The surface that this binder covers on aldolase from Skermanella is built mostly of helices, with loops alongside. It combines exposed valines and alanines with serines, histidines and several acidic side chains.

Target sequence: MPASYDRSTIPAPEAACPFEATEGYVVARRNLLIGLWAGRRLGLSGTELETYAREIVAADRDEPGHEDVLRKLRADFKEAGCPISEPELSAQVVSCHAEASRQCAATD

Starting design, a minibinder of 71 residues: SSRRERADRRSMRRLLREEIRRHLKGAAQERLERELEREFEEAEESGEDVGESMIRIAKSMMARIEAAAAQ

Backbone model:
Amino acid sequence: MPASYDRSTIPAPEAACPFEATEGYVVARRNLLIGLWAGRRLGLSGTELETYAREIVAADRDEPGHEDVLRKLRADFKEAGCPISEPELSAQVVSCHAEASRQCAATD
Amino acid sequence: SSRRERADRRSMRRLLREEIRRHLKGAAQERLERELEREFEEAEESGEDVGESMIRIAKSMMARIEAAAAQ
């Protein structure tokens, strides 16, 4: 099992009410879930997996549409010898987004 | 039926639109974008649970994108 990560390390959006979810908060949670899924696909566990997931969260900074995240994932999978098809990559991003929405609703 | 539910629906719709545009061009892109909008409109009109409809539409749209991209 990966070492537990502190929920408080994920930045909360600057909101007046802690019960409100914003699009940015869901996206950050989504990228964390993507990083966990992708890191496991790369064979990472424990602290290495948590570090990778945080790198994925940090990668989504400059381009709209999550292109920085996708570019990193493609490169990492190719380097590891387990490339992913574009439709499969997109399906995982969408699945993680839906799950992030559920998790954000549950914690509010 | 709240601010959160509307925001979640918009966020997923935007993501799926971006994925369509990433994988498809021209008529195929335009067709799937219209189908995406129709799916969300129908889910809203039917009163389907927001979370369940987002997951169902996401799975359906990703399958359609994959099929169209494979030609």

Every structure and binding outcome described here is computed rather than measured. At the start, helix 1 of the binder makes most of the contacts, laying M12, L15 and L16 around target V94, while helix 3 contributes M62 and E66. Each design applies its edits to the running best, initially the starting design.

In silico, E19D should sharply lower affinity for the target. Binder E19, in helix 1, hydrogen-bonds to target S90, whereas the aspartate version cannot be placed reliably on the target. Aspartate keeps the charge but is one methylene shorter, which suggests that reach matters here.

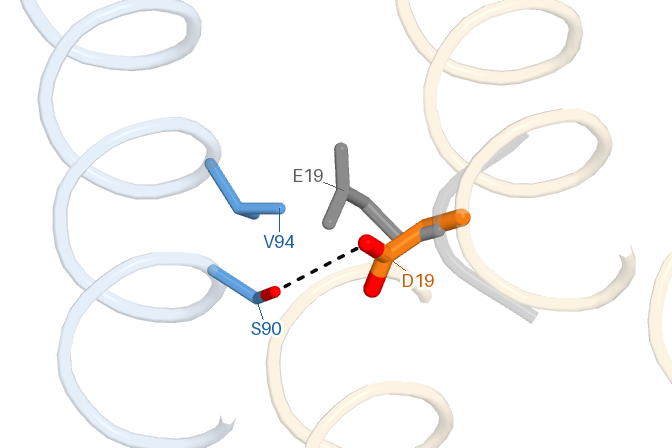
E19D beside target S90 and V94, with the old side chain in gray, the new one in orange and target residues in blue. Only one of the repeated predictions is pictured each time, with dashes for its possible hydrogen bonds; the text follows the consensus of the predictions, so the two can differ.

E18P+E19D is likely a major setback. Binder E18 only grazes target G65 and H66, and binder E19 bonds to target S90; with both replaced, no dependable complex emerges. Proline may disrupt helix 1, but E19D is already very costly alone, so the proline's share is unknown.

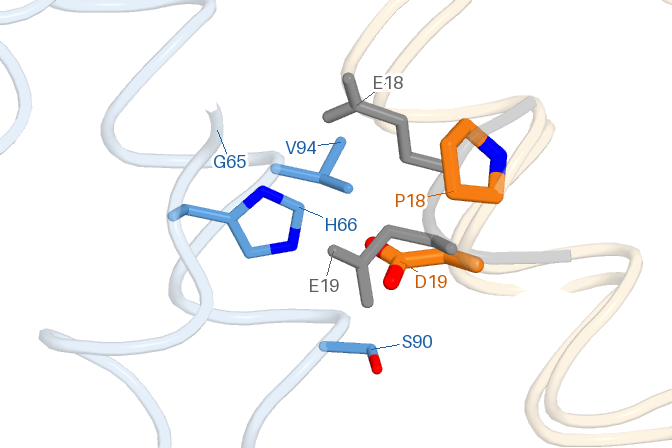
E18P+E19D with target G65, H66, S90 and V94.

Binding with A58N is predicted to worsen greatly. Binder A58, in helix 3, just brushes target V94, and asparagine leaves the binding mode uncertain. A larger, polar group probably fits poorly beside that valine: even a position with little contact can have little room to spare.

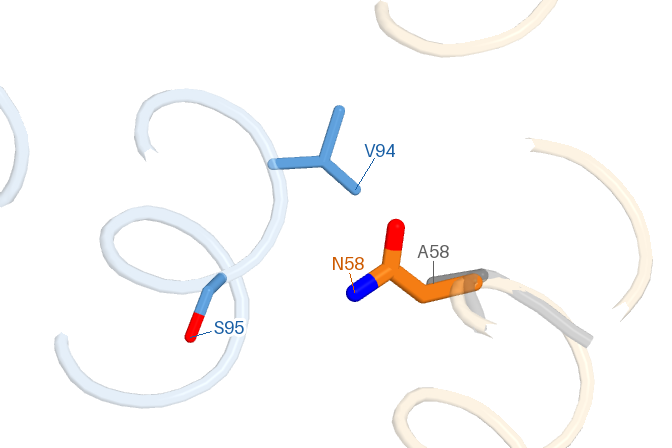
A58N near target V94 and S95.

L15N in the binder is expected to lower affinity steeply. The leucine projects from helix 1 onto target V93, V94 and H97, while the asparagine design finds no convincing placement. An amide is costly to remove from water and is presumably a poor cover for this largely nonpolar patch.

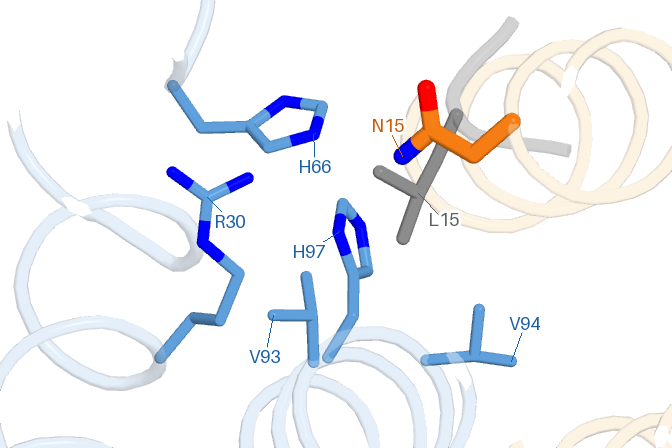
L15N among target R30, H66, V93, V94 and H97.

Once R22Y is introduced, the modelled binding becomes weaker. Binder R22, in helix 1, forms a salt bridge with target E67 and lies against target L70. Tyrosine yields no trustworthy bound structure, perhaps because it lacks the positive charge. The starting design is still the running best.

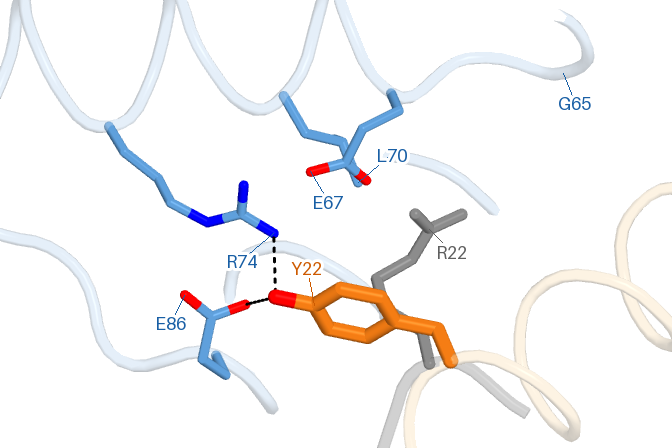
R22Y with target G65, E67, L70, R74 and E86.

The next design tries H23R+I55A, and predicted binding rises. In helix 1, arginine keeps the histidine's contact with target E86 and its hydrogen bond to target S90. In helix 3, alanine gives up the isoleucine's faint contact with target A98 and R102. A positive charge near that glutamate may help, but neither edit is tested alone, so neither can take the credit. Both are carried forward.

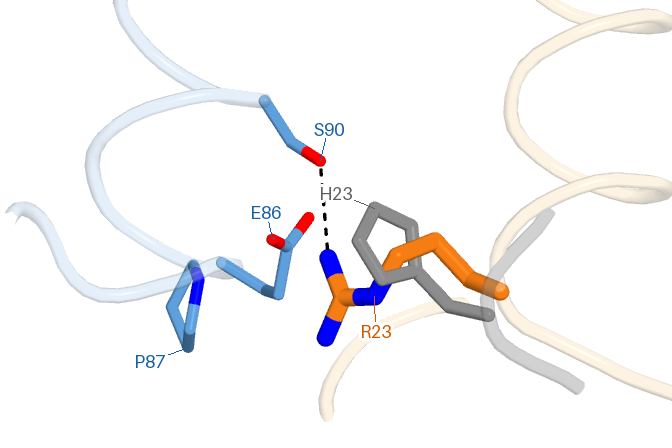
H23R beside target E86, P87 and S90.

In silico, M62L should leave affinity about where it is. From helix 3, leucine rests on target S90 and V94 just as methionine does, and elsewhere binder R4 picks up contact with target A105. The two similarly sized nonpolar side chains seem interchangeable here, and the running best keeps methionine.

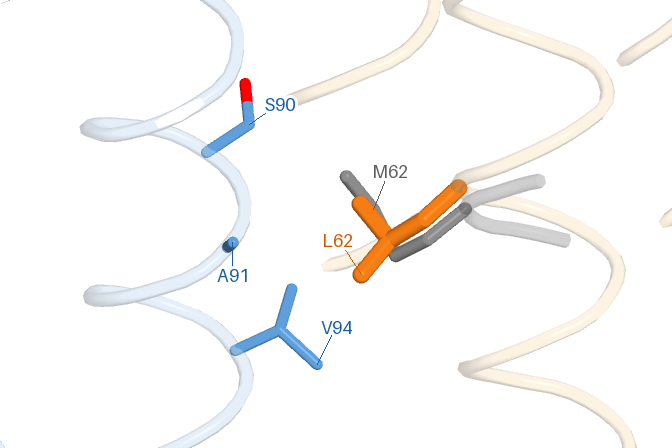
M62L with target S90, A91 and V94.

L15W is likely a large step backward. In the running best, binder L15 nestles among target H66, V93, V94 and H97; with tryptophan, the complex is no longer well defined. The indole is probably too bulky, so hydrophobicity alone appears insufficient.

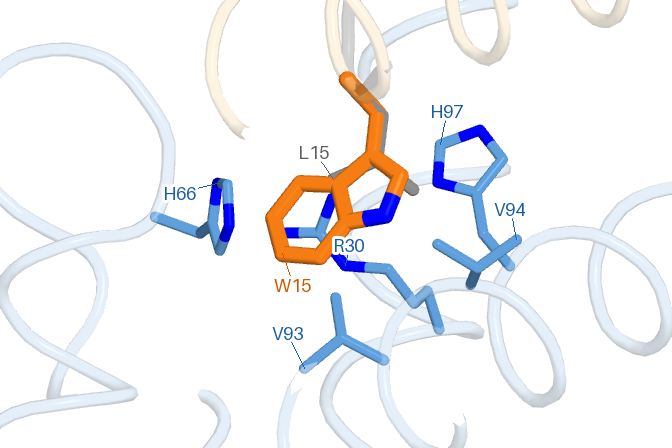
L15W laid onto the earlier design's pose, with target R30, H66, V93, V94 and H97.

Computed binding with L15H also worsens severely. The same leucine contacts give way to an unresolved binding mode. Histidine is smaller than tryptophan, but its flat, polar ring may match the target's valines less well than a branched aliphatic chain. Leucine stays.

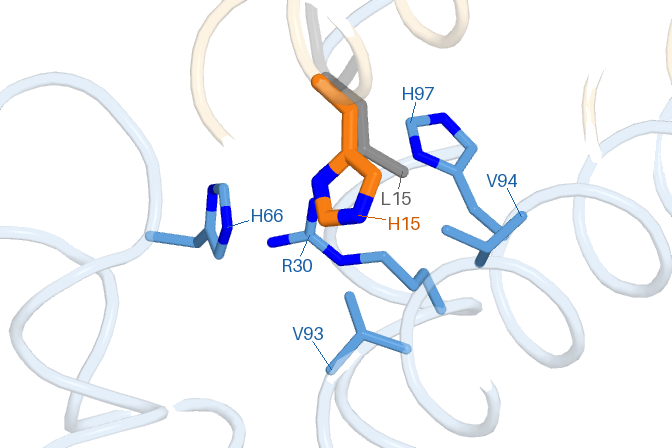
L15H among target R30, H66, V93, V94 and H97.

E18I in the binder is expected to raise affinity for the target. Where glutamate only skims the target loop at G65 and H66, isoleucine settles against both residues. It plausibly turns a marginal position on helix 1 into useful nonpolar packing. This design becomes the running best.

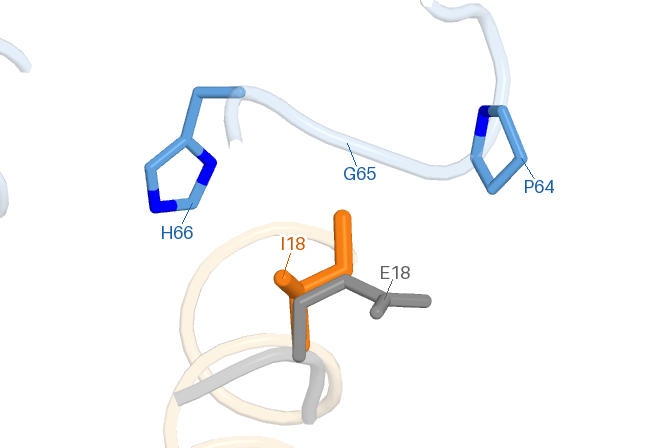
E18I beside target P64, G65 and H66.

Once R4W is introduced, the design is predicted to be a much weaker binder. Near the start of helix 1, arginine touches target E20, A105 and D108, forming a salt bridge with the last. Tryptophan instead lies against target T22, Y25, V26, C104 and D108, hydrogen-bonding to that aspartate, and binder D8 gains contact with target S101. The lost salt bridge may matter, though the contacts do not readily explain so large a drop. The edit is discarded.

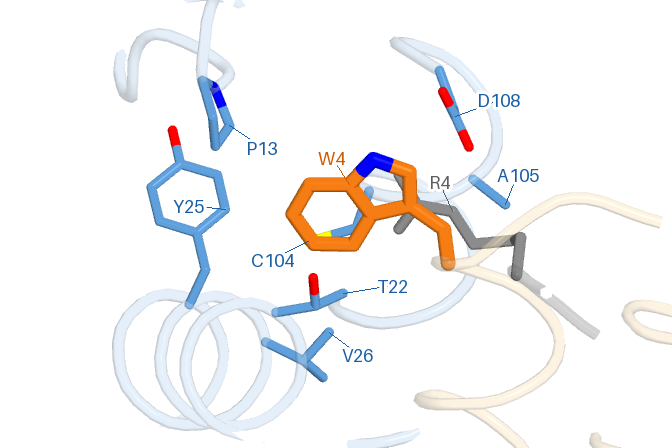
R4W with target P13, T22, Y25, V26, C104, A105 and D108.

With E66N tried next, binding to the target rises, per the model. This helix 3 position leans on target P87 before and after, while contact with target V94 passes from binder L16 to binder M12. These shifts offer no clear cause, although shedding a negative charge near target E86 might help. The edit joins the running best.

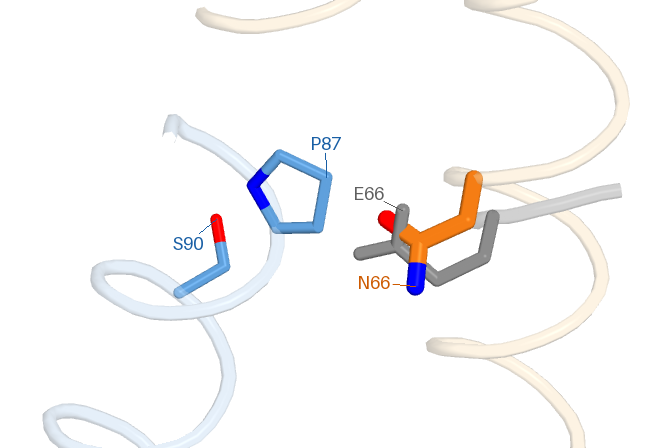
E66N near target P87 and S90.

In silico, E19D+R23F should reduce affinity drastically. Beforehand, binder E19 hydrogen-bonds to target H66 and S90, and binder R23 bonds to the same serine while touching target E86. Afterward, the binder has no reliable position. Phenylalanine cannot supply that side-chain hydrogen bond, but E19D was harmful on its own earlier and could account for the result. Neither edit is kept.

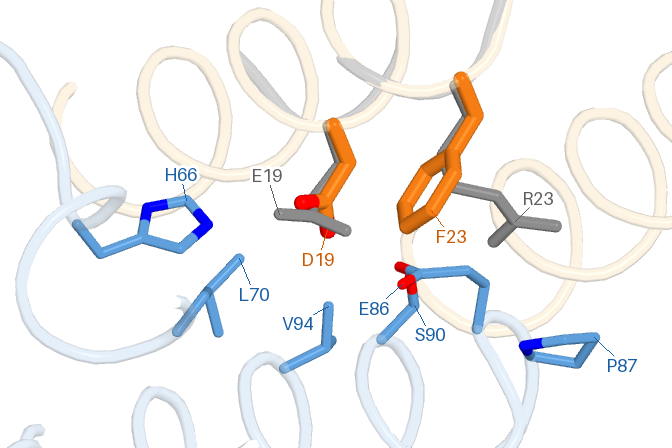
E19D+R23F laid onto the earlier design's pose, with target H66, L70, E86, P87, S90 and V94.

D8V is likely an improvement. The aspartate in helix 1 hardly reaches target T22, V26 and S101, whereas valine sits against that serine. Binder R4 also trades its salt bridge with target D108 for packing and a hydrogen bond to the backbone at target C104, while binder M12 and L15 lose touch with target V94 and V93, respectively. A small nonpolar group may be easier to bury here than a carboxylate. The edit is carried forward.

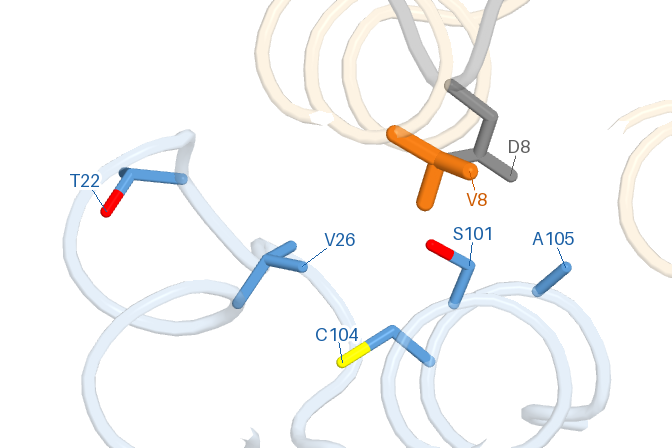
D8V with target T22, V26, S101, C104 and A105.

Binding with L15E worsens in the prediction. Leucine contacts target H66, V94 and H97; glutamate keeps the last, hydrogen-bonds to the first and forms a salt bridge with target R30. Meanwhile, binder E19 shifts its packing from target H66 to V94, and binder R22 loses contact with target L70 and a salt bridge to target E86. The new polar bonds apparently fail to repay these losses and the missing nonpolar cover, so leucine remains.

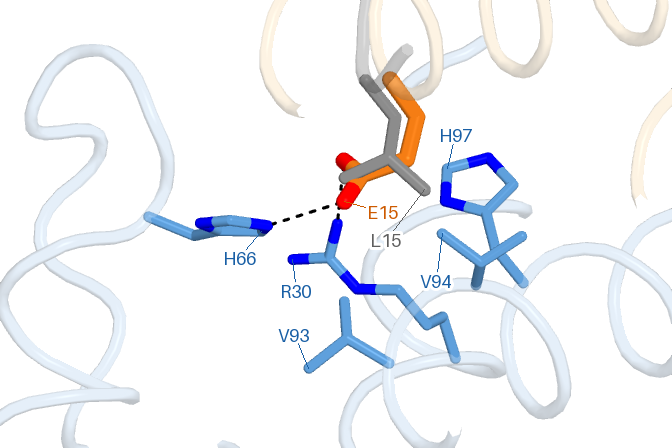
L15E among target R30, H66, V93, V94 and H97.

M62A in the binder is expected to increase affinity. Methionine touches target S90 and V94, and alanine only the valine. However, binder L15 regains target V93, and binder N66 rests on target P87 and hydrogen-bonds to its backbone, though binder R22 loses a hydrogen bond to target S90. Since leucine here made little difference, the benefit may come from a smaller side chain letting its neighbours settle. The edit is kept.

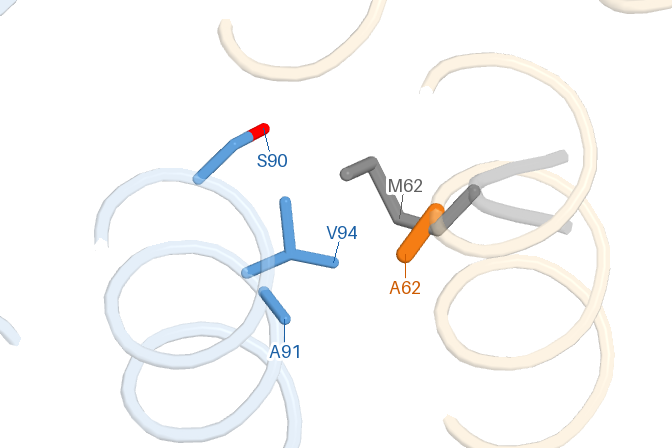
M62A beside target S90, A91 and V94.

That design is the overall best. It carries D8V+E18I+H23R+I55A+M62A+E66N, has a confidently modelled interface, and is predicted to bind far better than the starting design.

Final sequence: SSRRERAVRRSMRRLLRIEIRRRLKGAAQERLERELEREFEEAEESGEDVGESMARIAKSMAARINAAAAQ

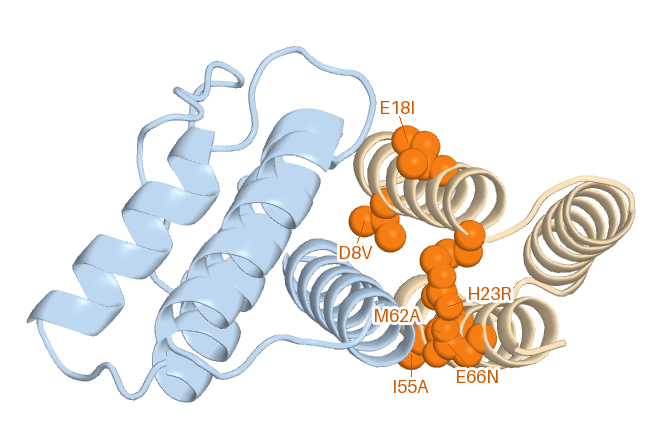
The whole final complex, with the target in pale blue, the binder in pale orange and side chains that differ from the start as orange spheres.

Against this target, the predictions favor a binder whose helix 1 carries the interface, with M12, L15 and L16 covering the target patch of V93, V94, H97 and A98. Binder position 15 prefers leucine to every polar, charged or aromatic replacement tried. On either side, branched nonpolar residues do better than acids: binder V8 against target S101 and C104, and binder I18 against target H66.

Around that core, the predictions favor long polar side chains. Binder E19 reaches target H66 and S90, and binder R22 and R23 meet target E86. Binder R4 bonds to the backbone of target C104, while binder R10 and R14, neither of them varied, pair with target E23. On helix 3, the favored residues are small or neutral, with alanine at 58 and 62 and asparagine at 66. The edits to avoid are those that shorten binder E19, put asparagine in place of A58, or exchange R4, L15 or R22 for an aromatic ring.